Mutations in a minibinder designed against Gp52

The starting design was a helical minibinder of 77 residues, and it could not be placed with confidence on its target, Gp52. The structures and effects described here were all predicted by computation, and none was checked by experiment.

Target sequence: MSVITDRFEAVDESGNKYNVVVRQDVIDTSTFAEQSSELSLKEYRLSNGEPLNRVSENVFRLVRSGVEITRI

Starting sequence: SVEKQERRIKRVLEIALKKGALQIDVLDYIKDFLNRHKKDLGNPKKRKKMYEFIKNLLKKNSPGFDIEALKKAFGLN

In silico complex, binder last:
Amino acid sequence: MSVITDRFEAVDESGNKYNVVVRQDVIDTSTFAEQSSELSLKEYRLSNGEPLNRVSENVFRLVRSGVEITRI
Amino acid sequence: SVEKQERRIKRVLEIALKKGALQIDVLDYIKDFLNRHKKDLGNPKKRKKMYEFIKNLLKKNSPGFDIEALKKAFGLN
């Protein structure tokens, strides 16, 4: 089950603004504790679906173009 | 102590990051996971399950990671 866990704005060096959506899956962790779950690694995408790679704490790179954007 | 064990685990992770065997988002996730389940490190059964969860995550996302070093840091034989 995939859920949106965060949304934020980011900006590139030219001042263009982007809307980022963070999604995570719910992982069944019953082997860890009875009837328990854990959130997966975060997946970052622009609101239009374009994928991002996280480069550092606040910097992301558009997979398609290589443009770096920084969380505001 | 739980604190000493947590430090050993984090040191293994930091070394792996420096070597390029671990990515920053995976490191941050594991640190957050350890914080959420810190009290469970004192329970051998739960500690082993924490290790197994992290091992599976690393096999998927960080194939060059030294799993044996992590197992030692968790105090498992």

Every mutation was made in the binder. Each mutant was built from, and compared with, the best design up to that point, called the incumbent.

(1) Leucine in place of Met50 left predicted affinity about the same. The leucine, in helix 3, made no consistent contact with the target, so this exchange of hydrophobic side chains apparently offered no new anchor. The starting design remained the incumbent.

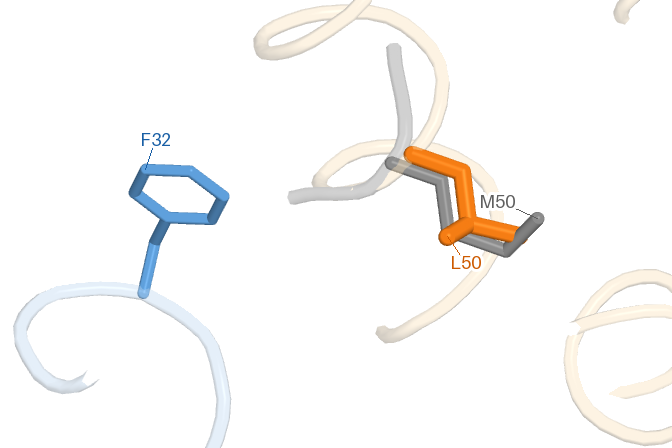
Leucine in place of Met50, shown with target Phe32; in close-ups the old side chain is gray, the new one orange and target residues blue. Throughout, dashed lines are the polar contacts of just the one model drawn; the text follows the consensus of the predictions, so the two can differ.

(2) Threonine in place of Lys46, with methionine in place of Phe53, decreased predicted affinity and was not kept. Helix 3 gave up a positive charge and an aromatic ring, but neither design had a reliable placement, so contacts could not explain the loss.

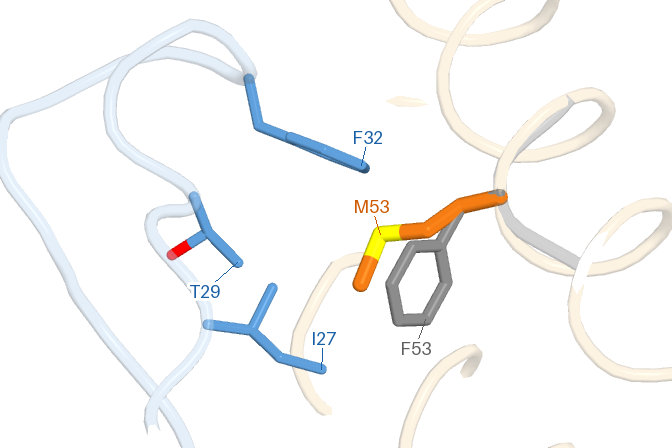
Methionine in place of Phe53 in superposed designs, with target Ile27, Thr29 and Phe32.

(3) Glycine in place of Asp25 and histidine in place of Asn61 produced a predicted loss. These positions lay in helices 2 and 3, and the binding mode stayed unresolved. Glycine tends to destabilize helices, which may have contributed. Both mutations were dropped.

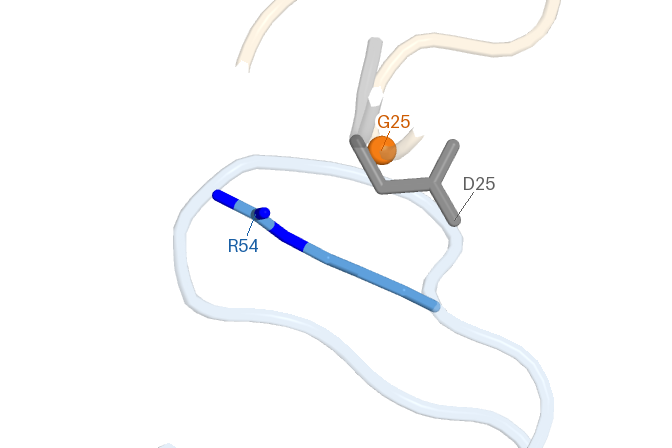
Glycine in place of Asp25, with target Arg54.

(4) Lysine in place of Leu22 greatly increased predicted affinity, and this mutant became the incumbent. The binder now adopted a defined position, with helices 1 and 2 against the target. Lys22, in the loop between them, only grazed target Asn53, too little to explain the gain. A polar side chain may have suited the loop better than leucine, or disfavored competing placements.

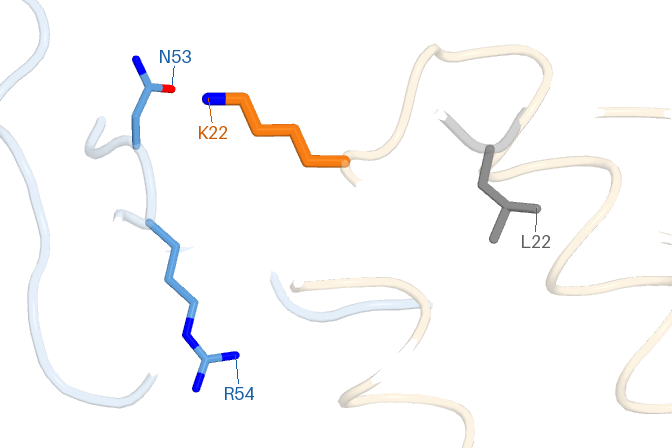
Lysine in place of Leu22 in superposed designs, with target Asn53 and Arg54.

(5) Threonine in place of Val26 and tyrosine in place of His37, both in helix 2, gave a predicted gain and were carried forward. Position 26 brushed target Leu41 before and after. Whereas histidine had scarcely reached target Glu38, the longer tyrosine lay against it and formed a hydrogen bond. Binder Arg8 also shifted its packing from target Thr29 to Glu38, while binder Phe33 eased away from that glutamate. The hydrogen bond was a plausible contributor, although neither mutation was tested alone.

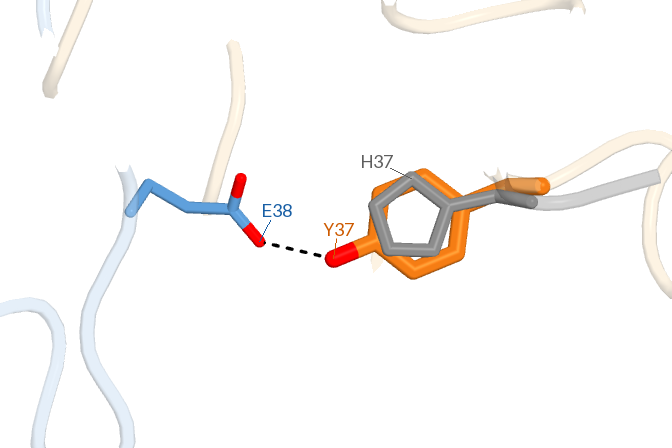
Tyrosine in place of His37, with target Glu38.

(6) Methionine in place of Arg36 and phenylalanine in place of Tyr37 caused a large predicted loss. In the incumbent, these helix 2 neighbors held target Glu38 through a salt bridge and a hydrogen bond, respectively. Their nonpolar replacements could supply neither, which may explain why the mutant had no dependable placement. It was discarded.

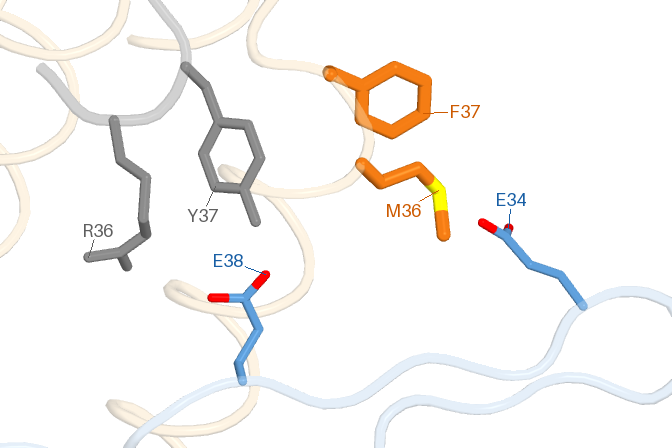
Methionine in place of Arg36 and phenylalanine in place of Tyr37 in superposed designs, with target Glu34 and Glu38.

(7) With aspartate in place of Leu13 and serine in place of Ile24, predicted affinity fell sharply, and the incumbent stood. Leu13 in helix 1 had lightly touched target Leu41, and Ile24 in helix 2 had rested on target Arg54 and Ser56. The mutant's position became uncertain. Serine was probably too small to replace that packing, and aspartate may have disturbed the binder's own hydrophobic core.

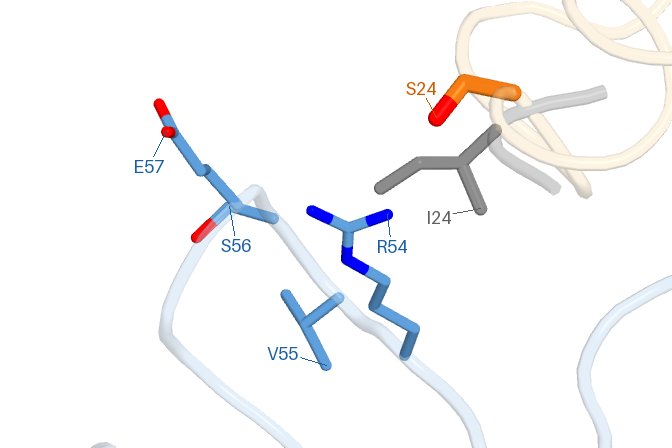
Serine in place of Ile24, with target Arg54, Val55, Ser56 and Glu57.

(8) Glutamate in place of Arg8 and glutamine in place of Arg36 lowered predicted affinity and were rejected. Arg8, in helix 1, had formed salt bridges with target Glu34 and Glu38. Its replacement packed against target Thr29 and Glu38 but brought like charges together. Binder Gln36 only skimmed Glu38, giving up another salt bridge, and binder Arg7 and Tyr37 lost packing. This acidic patch appeared to prefer positive partners.

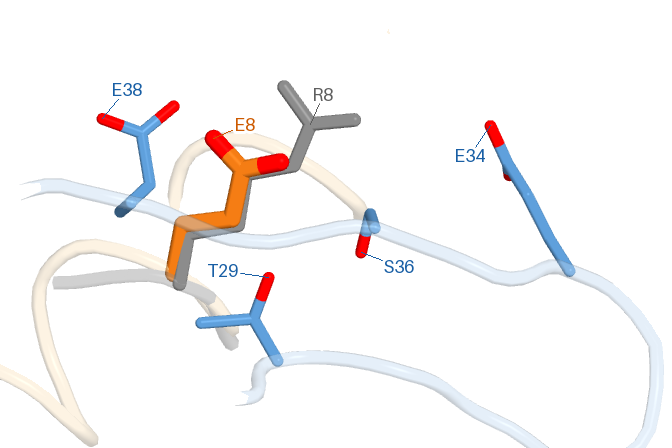
Glutamate in place of Arg8, with target Thr29, Glu34, Ser36 and Glu38.

(9) Glutamate in place of Ala16, together with phenylalanine in place of Tyr29, led to a predicted loss and was set aside. In helix 2, Phe29 still covered target Ser40 and Leu41 but lacked the hydroxyl that had bonded to the backbone of target Leu39. In helix 1, Glu16 kept the packing on Leu41 and added a hydrogen bond to its backbone. Binder Asp25 and Asp28 also gained salt bridges to target Arg54 and Lys42, respectively. These additions may not have repaid the lost hydroxyl or the cost of setting a charge against leucine.

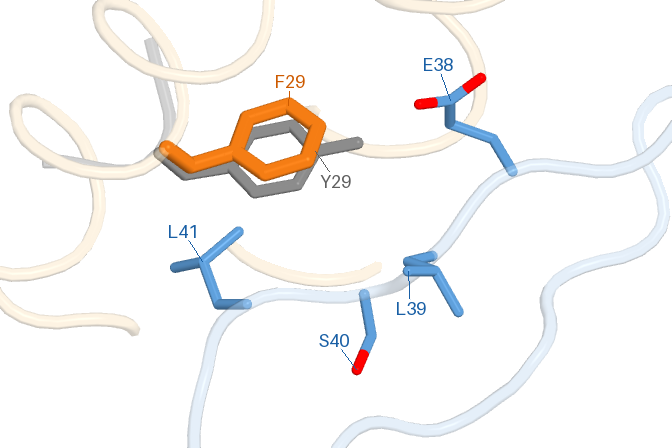
Phenylalanine in place of Tyr29, with target Glu38, Leu39, Ser40 and Leu41.

(10) Glutamine in place of Arg11 and aspartate in place of Phe33 strongly decreased predicted affinity; neither was retained. Position 11, in helix 1, kept its contact with target Thr29 but lost target Ile27. In helix 2, Phe33 had grazed target Glu38, whereas aspartate made no lasting contact and may have been repelled. Binder Tyr29 and Tyr37 both lost their hydrogen bonds to the target, suggesting a wider disturbance.

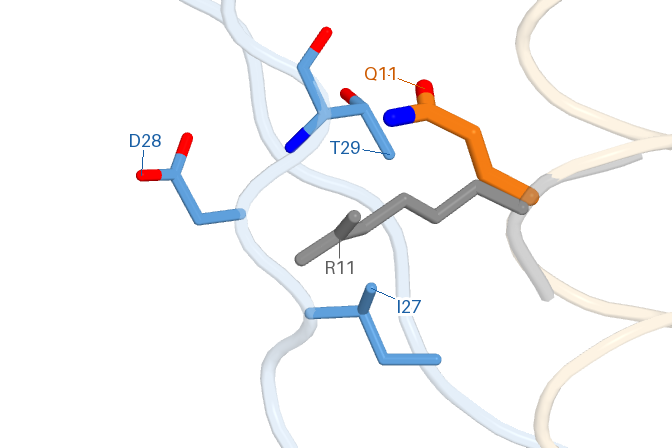
Glutamine in place of Arg11, with target Ile27, Asp28 and Thr29.

(11) Arginine in place of Lys4 and lysine in place of Arg11 made no appreciable difference to predicted affinity. Both helix 1 positions stayed positive. Arg4 preserved the salt bridge to target Glu34 and added packing there, while Lys11 still lay along target Ile27 and Thr29 and also bonded to the backbone of target Asp28. The two long basic side chains seemed interchangeable here, and the incumbent was kept.

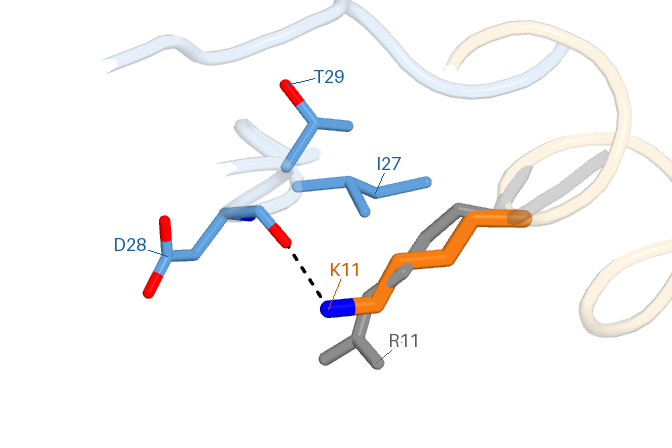
Lysine in place of Arg11, with target Ile27, Asp28 and Thr29.

(12) Isoleucine in place of Asp32 was roughly neutral for predicted affinity and was not adopted. A salt bridge from helix 2 to target Lys42 gave way to a glancing contact. That ion pair apparently added little, as is common when water competes for both charges.

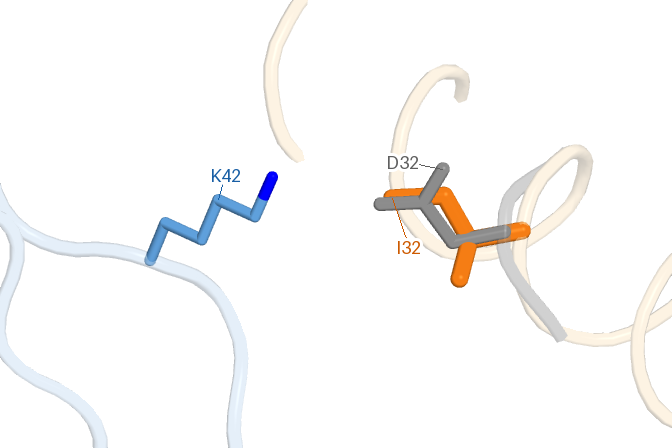
Isoleucine in place of Asp32, with target Lys42.

(13) Tyrosine in place of Gln5 and serine in place of Lys46 increased predicted affinity, yielding a new incumbent. Neither position, in helices 1 and 3 respectively, steadily touched the target before or after, so direct contacts did not explain the gain. Elsewhere, binder Arg8, Tyr29 and Phe33 gained packing on target Thr29, Leu39 and Glu38, respectively, while binder Lys4 lost its salt bridge to target Glu34. The binder may have settled a little differently.

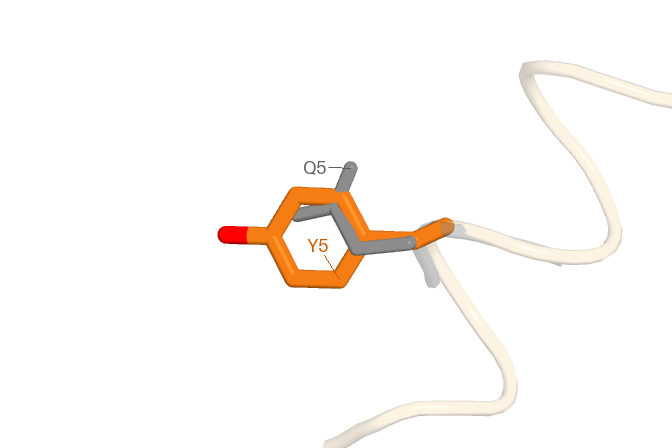
Tyrosine in place of Gln5, with no target residue near enough to draw.

(14) Arginine in place of Val12 and lysine in place of Tyr37 brought a large predicted loss and were discarded. Val12, in helix 1, had fitted against target Ile27 and Glu38; arginine kept only Ile27. Lys37 traded the tyrosine's packing and hydrogen bond for a salt bridge to Glu38. Although binder Lys4 and Arg8 gained polar contacts, binder Arg11 and Ile15 lost packing on target Thr29 and Ile27, respectively. Extra positive charge seemed a poor substitute for close fit.

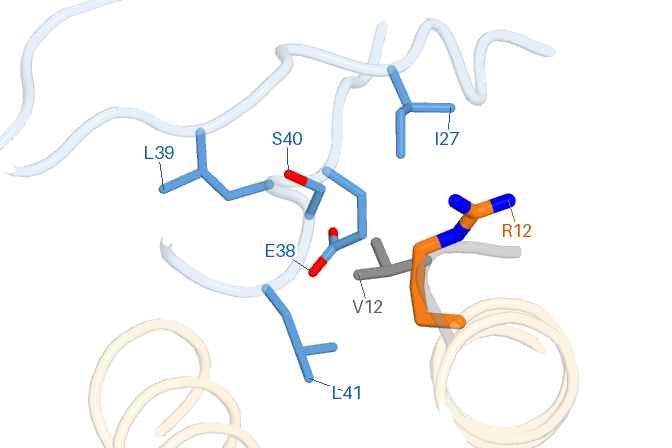
Arginine in place of Val12, with target Ile27 and Glu38 through Leu41.

(15) With lysine in place of Glu52 and alanine in place of Ile54, predicted affinity was essentially unchanged, and the incumbent remained. Neither the old nor the new residues engaged the target persistently, consistent with helix 3 lying outside the interface.

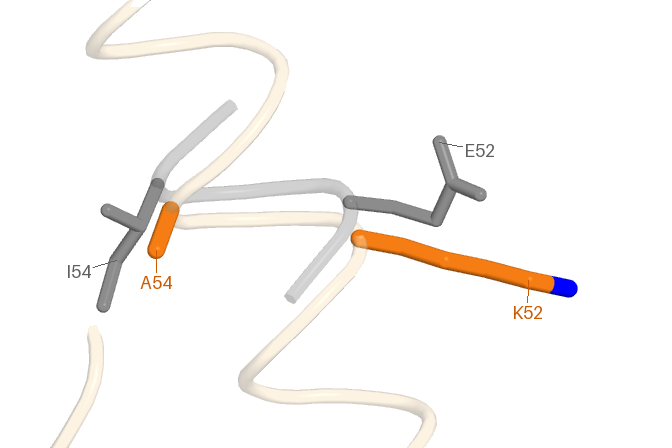
Lysine in place of Glu52 and alanine in place of Ile54, with no target residue near enough to draw.

(16) Tyrosine in place of Thr26 and glutamate in place of Tyr29 reduced predicted affinity steeply, and the mutant was dropped. It no longer had a well-defined placement. Tyr29 had spanned target Leu39, Ser40 and Leu41 while bonding to the Leu39 backbone, a role that glutamate was unlikely to fill. A bulky ring at position 26, where threonine had just reached Leu41, may also have crowded the site.

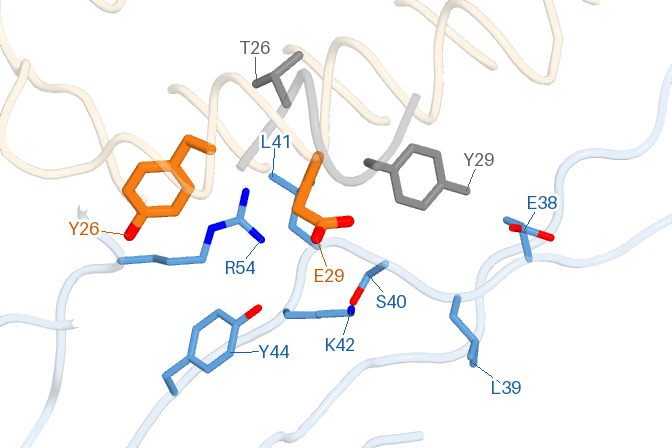
Tyrosine in place of Thr26 and glutamate in place of Tyr29, with target Glu38 through Lys42, Tyr44 and Arg54.

(17) Lysine in place of Arg7 and aspartate in place of Phe33 resulted in a large predicted loss and were not kept. The binder could not be positioned reliably. Arg7, in helix 1, had bonded to the backbone of target Thr29, lain against target Thr31 and paired with target Glu34, while Phe33 had leaned on target Glu38. As in mutant 10, aspartate near that glutamate may have been repulsive, but a second mutation accompanied it both times.

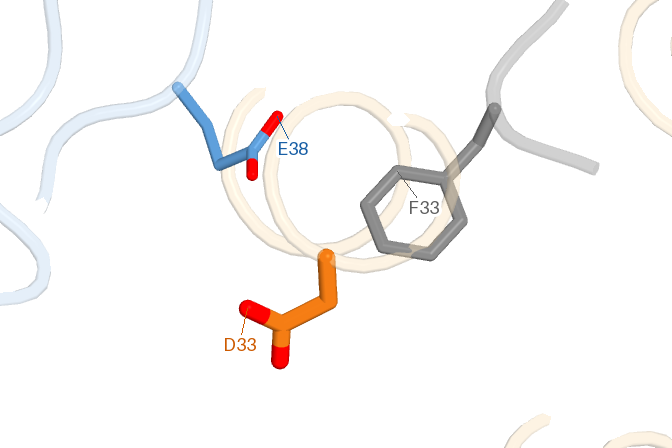
Aspartate in place of Phe33 in superposed designs, with target Glu38.

The best design was mutant 13, which carried Tyr5, Lys22, Thr26, Tyr37 and Ser46. It showed a large predicted gain over the start and a confidently modelled interface.

Final sequence: SVEKYERRIKRVLEIALKKGAKQIDTLDYIKDFLNRYKKDLGNPKSRKKMYEFIKNLLKKNSPGFDIEALKKAFGLN

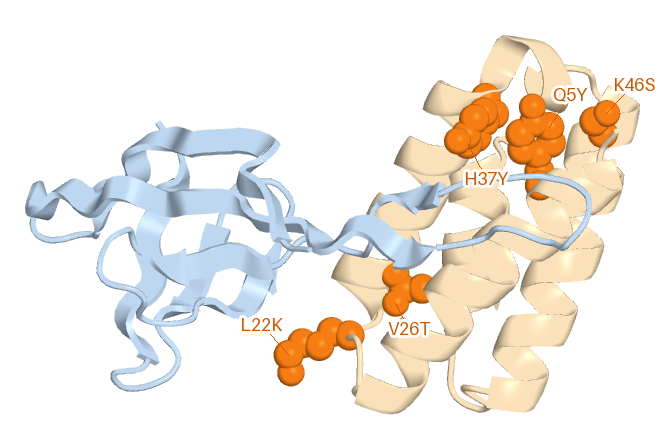
The final complex, with the target pale blue, the binder pale orange and side chains that differ from the start as orange spheres.

Overall, the predictions favored a binder that met Gp52 with helices 1 and 2. Around target Glu34 and Glu38, they favored arginines at binder positions 7, 8 and 36, supported by the ring of Phe33 and a hydrogen-bonding tyrosine at 37. Target Ile27 was covered by binder Val12, Ile15 and a long basic side chain at 11. Along target Leu39 to Leu41, the preferred arrangement was a small alanine at 16 and a tyrosine at 29 that both packed and bonded to the backbone. Binder Ile24 and Asp28 met target Arg54 with packing and a salt bridge, and lysine was much preferred to leucine at loop position 22, the only gain traced to a single mutation.

Although the evidence came from paired mutations, the predictions disfavored acidic residues facing target Glu38, removal of its polar partners, replacement of binder Tyr29, and charged or small polar side chains at the hydrophobic binder positions 12, 13, 16 and 24. They did not favor added salt bridges that came at the expense of packing or the tyrosine hydrogen bonds.